# Designing a minibinder against a bacterial endonuclease

How can a small helical protein hold on to a surface that is partly oily and partly charged? This site on a bacterial endonuclease combines aromatic and aliphatic side chains, which favor burial, with lysines, which need water or a polar partner. A binder must cover the first kind without stranding the second.

Target sequence: MIHVYAIKSLNRNYIYVGMTDELERRLDQHQNGYEKTTRPYRPFKLIYTELHQGRKSARAQEKYLKSAAGFNYDCRIQ

Starting binder, 70 residues: MSEIEKRIRYIIRNESAKRAVRLLLRVLREGGPEAVAALQRVVRDPNEPAQQRKPLGAFALAELEDEARQ

Computed backbone of the complex, before any changes:
Amino acid sequence: MIHVYAIKSLNRNYIYVGMTDELERRLDQHQNGYEKTTRPYRPFKLIYTELHQGRKSARAQEKYLKSAAGFNYDCRIQ
Amino acid sequence: MSEIEKRIRYIIRNESAKRAVRLLLRVLREGGPEAVAALQRVVRDPNEPAQQRKPLGAFALAELEDEARQ
């Protein structure tokens, strides 16, 4: 079971989208500054999560939602 | 259905993800509580064909909530 999730910075206009099989641990990593990419934007709130049966569907949805959040290598492909 | 709801469904079905969030936020700003209720009805509708795009509503609502706190 894979979680696709979004966290929003409380201080900045910033949404991060990710996927994980261990949601609580991953959220703690973001809040504690273990992720260099999101570290400057702490603290966060969880604004969305959904459960996927497998990694393929989770990755597809993650990519789609990242384009909405502005982390968007898909925009470079278009 | 209402004109606001029709607009919301069009946006989630037809726009790119980033543009959809921006347009949904505009609908929410302009339509107030009625627009919020309409978006929630769309998000909760199990028959909406654009099921994958429903999280875009959560993004727009979160942005609106932040604006209200500022």
């Amino acid at each position: 079971m894979i979680h696709v999730y979004a966290i929003k910075s409380l201080n900045r206009n910033y949404i991060y989208v990710g996927m994980t099989d261990e949601l609580e641990r991953r959220l703690d990593q973001h809040q504690n500054g273990y992720e260099k990419t999101t570290r400057p934007y702490r603290p966060f709130k969880l604004i969305y999560t959904e459960l996927h049966q497998g990694r393929k569907s989770a990755r597809a949805q993650e990519k789609y939602l990242k384009s909405a959040a502005g982390f968007n290598y898909d925009c470079r492909i278009q | 259905m209402s004109e606001i709801e029709k607009r919301i469904r069009y946006i989630i079905r037809n726009e790119s993800a980033k543009r959809a969030v921006r347009l949904l936020l505009r609908v929410l700003r302009e339509g107030g509580p009625e627009a919020v209720a309409a978006l929630q009805r769309v998000v909760r509708d199990p028959n909406e064909p654009a099921q994958q795009r429903k999280p875009l509503g959560a993004f727009a609502l979160a942005e609106l909530e932040d604006e209200a706190r500022q």

All structures here were modelled, and every effect on binding comes from a calculation rather than an experiment.

Initially, the binder's fourth helix laid Pro55, Leu56, Ala58, Phe59 and Ala62 across the target's strands and helical face, while its Glu63, Glu65 and Asp66 paired with target Lys8 and Lys45. Each design below was made from the best design so far and compared with it.

## 1. P55I and A58L

In the binder's fourth helix, Pro55 rested against target Tyr48 and Leu65, and Ala58 against Tyr48. With both substituted, the design was predicted to bind worse and was dropped. No reliable complex emerged. The larger side chains may have crowded Tyr48, but neither could be blamed individually.

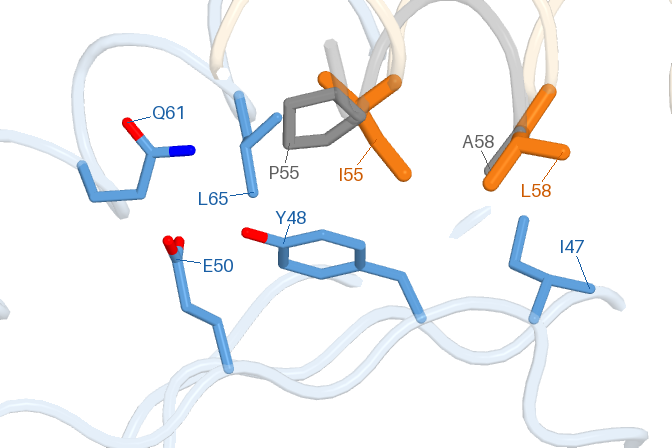
P55I and A58L near target Tyr48 and Leu65, with old side chains gray, new ones orange and target residues blue. Here and below, any dashes link polar atoms that lie close in one sampled model; the description keeps to bonds found in a majority of the models.

## 2. V21P

Val21, in the binder's second helix, only grazed target Ala68. Computed binding went up with proline, and this became the best design so far. Pro21 lay against target Phe71, and binder Glu63 gained packing with Lys8 and Phe71. Proline's compact ring often sits well on aromatic rings, which may explain the gain.

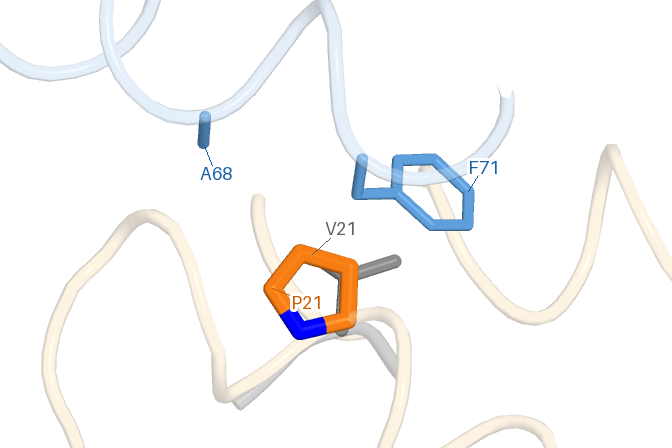
V21P beside target Ala68 and Phe71.

## 3. A62Q

Binder Ala62, in the fourth helix, pressed its methyl group against target Ile47. The glutamine design was predicted to bind far worse and was discarded. Its placement was uncertain, but a long, polar side chain probably fitted poorly in this close, nonpolar contact.

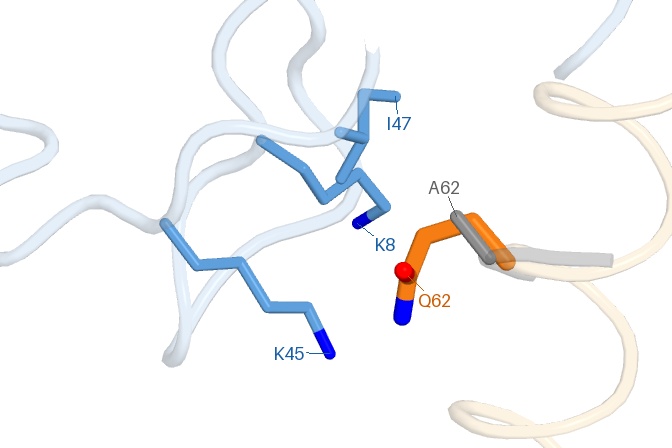
A62Q near target Lys8, Lys45 and Ile47.

## 4. A17P

From a binder loop, Ala17 touched target Tyr64 and Ala68. Proline left computed binding about the same, so alanine stayed. Pro17 kept only the Tyr64 contact, suggesting that touching Ala68 from here mattered little.

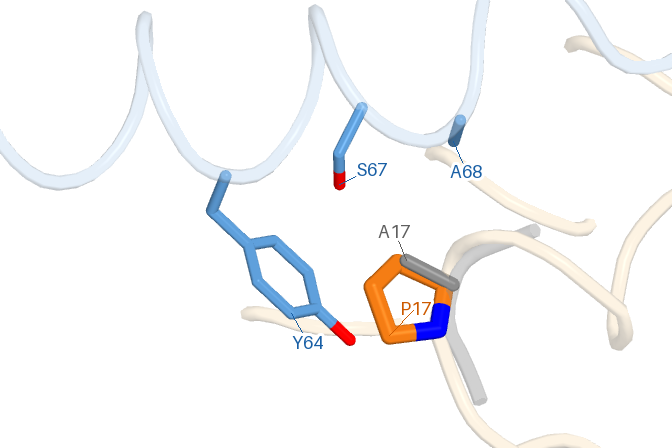
A17P beside target Tyr64, Ser67 and Ala68.

## 5. A17M

The same alanine, against target Tyr64 and Ala68, was next replaced with methionine. Computed binding again hardly moved, and the substitution was not kept. Met17 retained both contacts and reached Leu65, but binder Pro21 lost Phe71, and Glu63 lost its packing with Lys8 and Phe71. Gain and loss may have cancelled.

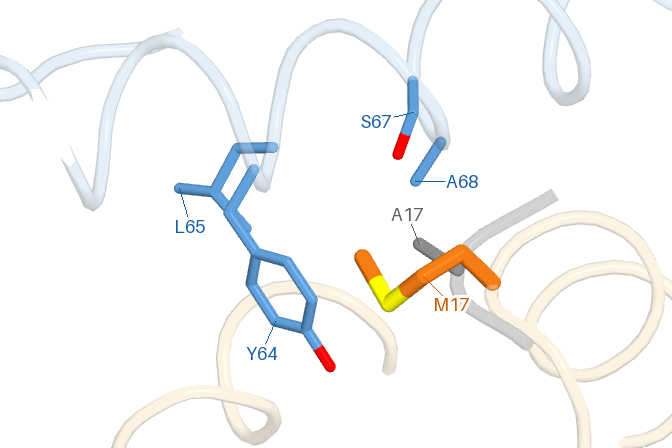
A17M among target Tyr64, Leu65 and Ala68.

## 6. R29Y

Arg29, in the binder's second helix, had no lasting contact with the target. With tyrosine, the design was predicted to bind worse and was set aside. The binder docked differently, with Tyr29 making a backbone hydrogen bond to target Asn13 and touching Ala69. These contacts belonged to another arrangement, so they did not simply add to the existing interface.

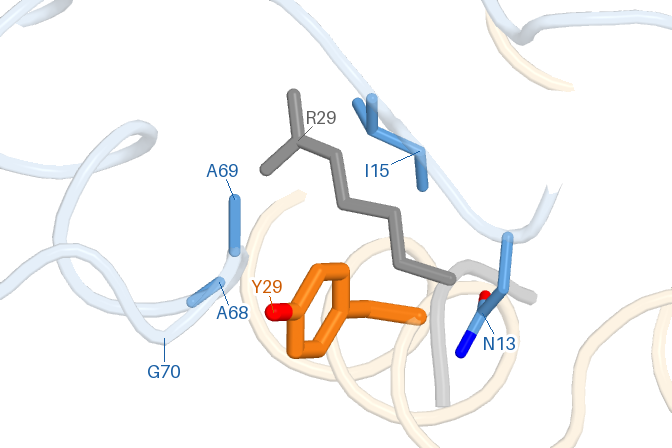
R29Y near target Asn13 and Ala69, with the old binder laid onto the new pose.

## 7. R29A

This substitution trimmed the same noncontacting arginine to a methyl group. Computed binding fell steeply, and arginine was retained. The model could not place the binder reliably, a result that the contacts did not explain.

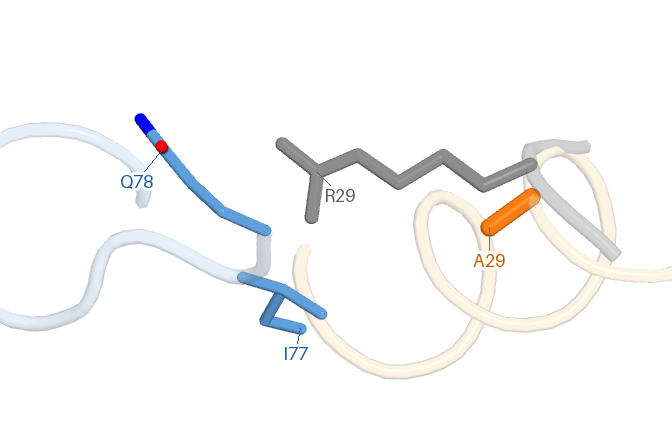
R29A with target Ile77 and Gln78, the variant laid onto the earlier design's pose.

## 8. R29T and A60W

Binder Arg29 had no steady partner, and Ala60, in the fourth helix, just brushed target Phe71. Substituting both lowered computed binding, and neither change was kept. The binder again docked differently: Thr29 formed a backbone hydrogen bond to target Asn13, while Trp60 scarcely reached Ile47. Either substitution could have caused the shift.

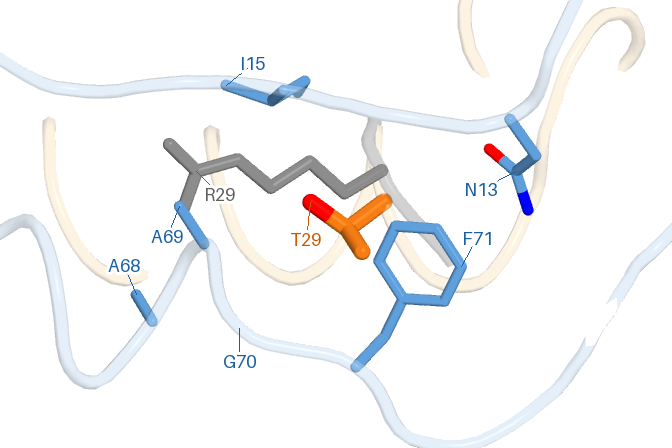
R29T near target Asn13 and Ile15, with the old binder laid onto the new pose.

## 9. F59Y

Phe59, at the center of the binder's fourth helix, contacted target Ala6, Ile15, Ile47, Ala68 and Ala69. The tyrosine design was predicted to bind better and became the best design so far.

Tyr59 gave up Ala6, added Leu65 and Phe71, and hydrogen-bonded to the Leu65 backbone. Binder Ala62 gained a backbone hydrogen bond to Lys45, while Glu63 lost its packing on Lys8. The ring probably preserved nonpolar burial while its hydroxyl found a partner, offsetting the cost of leaving water.

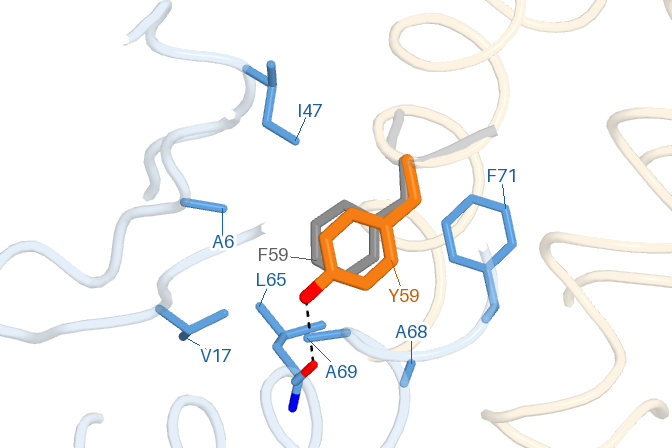
F59Y among target Ile47, Leu65, Ala68, Ala69 and Phe71.

## 10. R22G and Q52E

Arg22, in the binder's second helix, leaned on target Cys75. Binder loop residue Gln52 touched Tyr64 and hydrogen-bonded to Gln61 through both backbone and side chain. Computed binding went down with the two substitutions, which were dropped.

Gly22 merely skimmed Phe71 and Cys75, and Glu52 kept only the backbone bond. Binder Tyr59 lost its packing on Leu65, though Ala17 gained Ala68. Thinner contact at either substituted position could account for the decline.

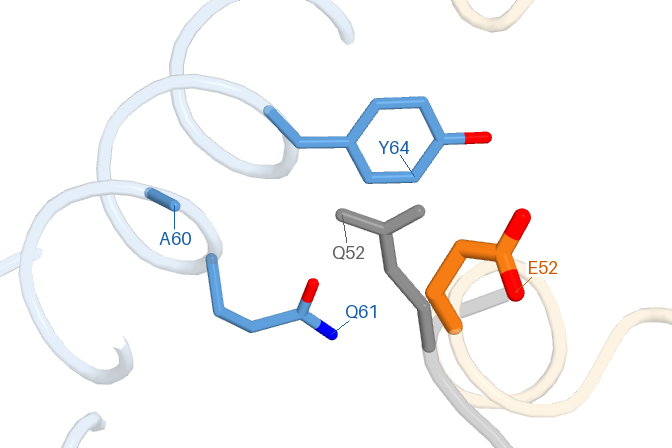
Q52E beside target Gln61 and Tyr64.

## 11. A62S and R69H

Binder Ala62 now touched target Lys8 and Ile47, with a backbone hydrogen bond to Lys45. Farther along that helix, Arg69 hydrogen-bonded to the backbone of target Leu10. The doubly substituted design was predicted to bind far worse and was not pursued. No dependable complex was obtained. Serine may have been too polar beside Ile47, or histidine too short to reach Leu10.

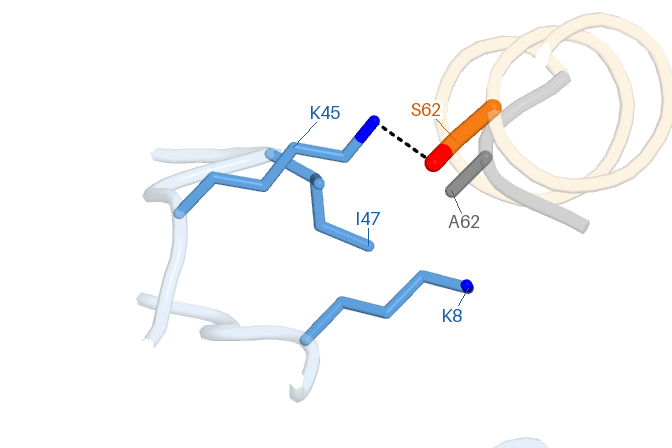
A62S near target Lys8, Lys45 and Ile47.

## 12. R29F

Binder Arg29, still without a steady target contact, was replaced with phenylalanine. Computed binding dropped sharply, so arginine remained. As with alanine, the docking became uncertain. Nonpolar side chains may suit this position poorly for reasons within the binder itself.

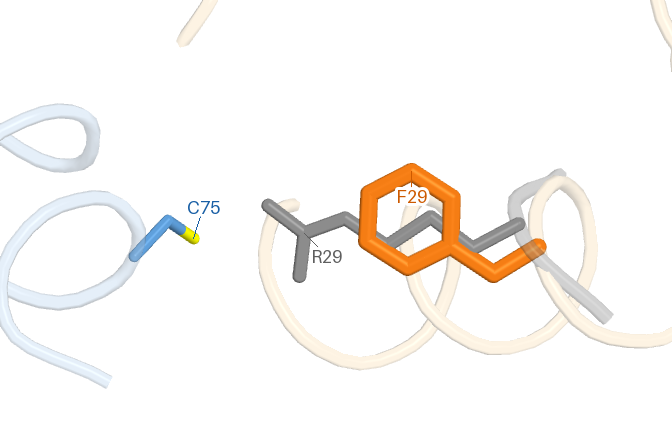
R29F with target Cys75, the variant laid onto the earlier design's pose.

## 13. P55I

Binder Pro55, against target Tyr48 and Leu65, was this time substituted alone. The design was predicted to bind far worse and was rejected. It had no trustworthy placement, so isoleucine was disruptive here even without A58L. Proline's compact shape, or its backbone constraint near the start of the helix, probably mattered more than nonpolar bulk.

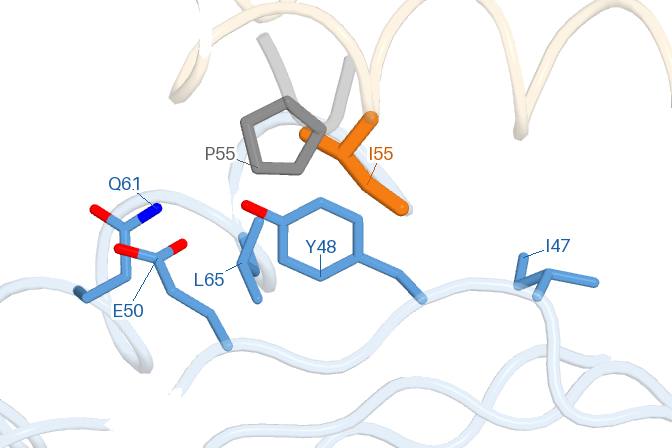
P55I near target Tyr48 and Leu65.

## 14. E65R

Glu65, in the binder's fourth helix, formed a salt bridge with target Lys45. Arginine sent computed binding far down, and glutamate stayed. No convincing complex was found, plausibly because charge reversal replaced attraction with repulsion.

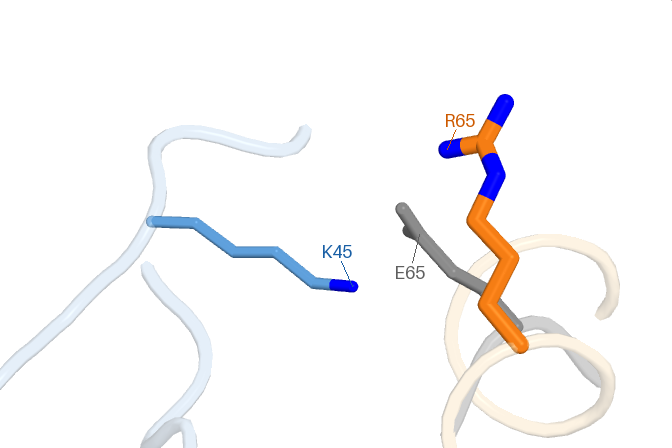
E65R beside target Lys45.

## 15. P21V

Binder Pro21, resting on target Phe71, was returned to its original valine. The design was predicted to bind far worse, so proline was kept. Val21 once more made only slight contact with Ala68. This supported the value of proline, though design 5 had lost the Phe71 contact without a net penalty, so an effect on helix shape may also have contributed.

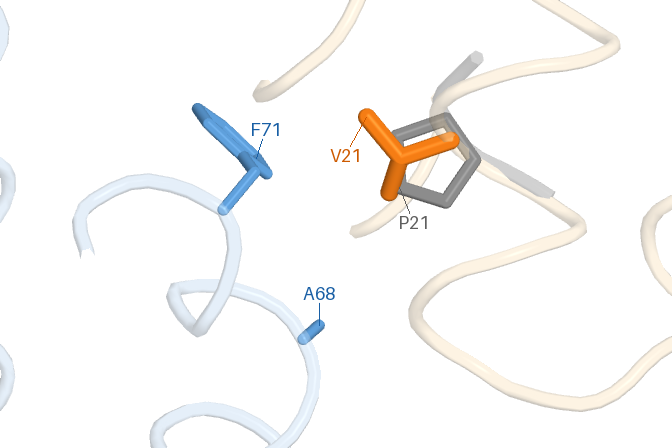
P21V beside target Ala68 and Phe71.

## 16. R29H

Histidine was substituted for the noncontacting binder Arg29. Computed binding was essentially unchanged, and the substitution was not adopted. His29 also found no steady partner, while binder Arg69 came near the like charge of target Lys45. Histidine's polarity may have helped it stand in for arginine, but the contacts did not show why it fared better than tyrosine.

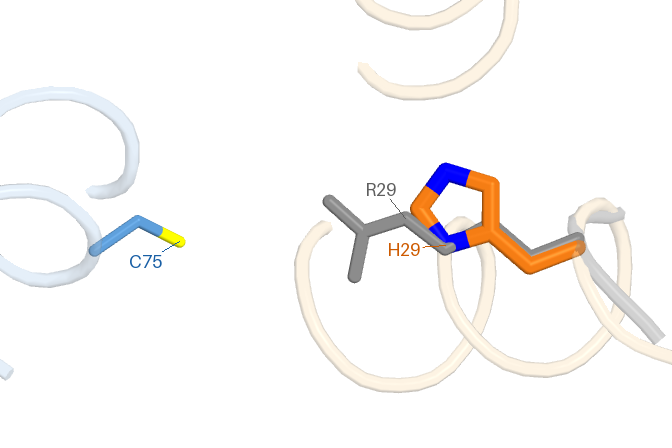
R29H with target Cys75.

## 17. R22F and Y59F

Binder Arg22 lay against target Cys75. Binder Tyr59 contacted Ile15, Ile47, Leu65, Ala68, Ala69 and Phe71, and hydrogen-bonded to the Leu65 backbone. With phenylalanine at both positions, computed binding rose greatly, and both substitutions were kept.

Phe22 covered Phe71 as well as Cys75. Phe59 lost the hydrogen bond and traded Ile15 for Ala6. Binder Ala17 gained Ser67 and Ala68, and Pro21 gained Ala68, while Gln52 lost its backbone bond to Gln61 and Arg53 left Tyr64. More continuous nonpolar packing around Phe71 probably outweighed these losses. Neither substitution could be credited alone, especially since tyrosine had outperformed phenylalanine at position 59 in design 9.

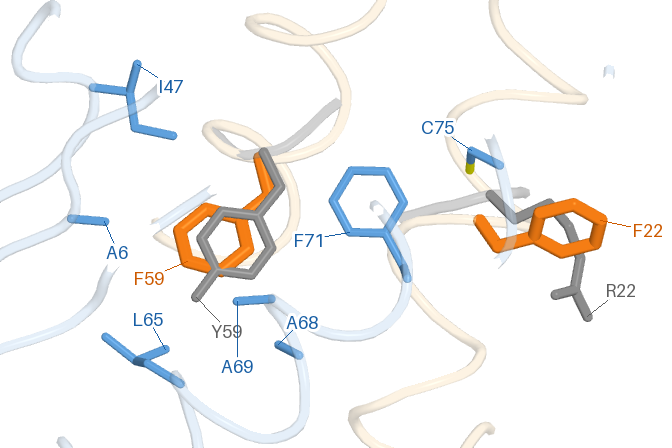
R22F and Y59F near target Ile47, Leu65, Phe71 and Cys75.

## What the target asks of a binder

Design 17 was the best overall, with a confidently modelled interface, and was predicted to bind far better than the starting binder. It differed from the start only by V21P and R22F.

Final binder: MSEIEKRIRYIIRNESAKRAPFLLLRVLREGGPEAVAALQRVVRDPNEPAQQRKPLGAFALAELEDEARQ

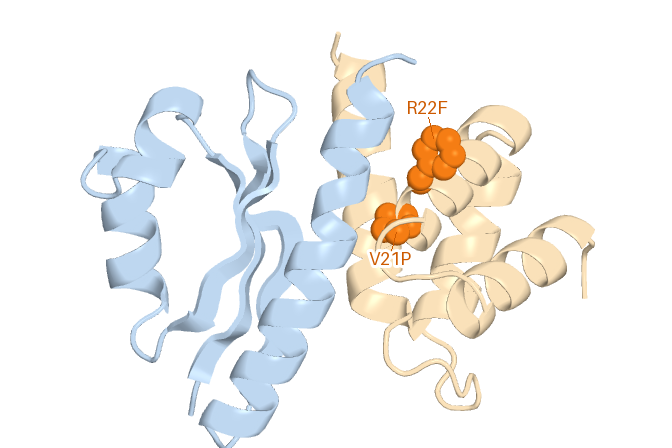
The final complex, with the target pale blue, the binder pale orange and the side chains that differ from the start as orange spheres.

The predictions favor an aromatic ring at binder position 59, amid target Ile47, Leu65, Ala68, Ala69 and Phe71. Beside it, they favor Pro21 and, at least in combination with Phe59, Phe22, which together with Leu25 covered target Ala68, Phe71 and Cys75. Compact residues suited the target's strands: Pro55 and Ala58 against Tyr48, and Ala62 against Ile47. Binder Gln52, Leu56 and Ala17 covered target Tyr64, with position 17 also tolerating proline or methionine.

At the charged edge, the modelled interface paired acidic binder residues at 63, 65 and 66 with target Lys8 and Lys45, although only position 65 was tested. The predictions argue against a positive charge there, isoleucine at 55, valine at 21 and a long polar side chain at 62. They also favor arginine or histidine at 29, a reminder that a residue with no steady target contact is not necessarily free to change.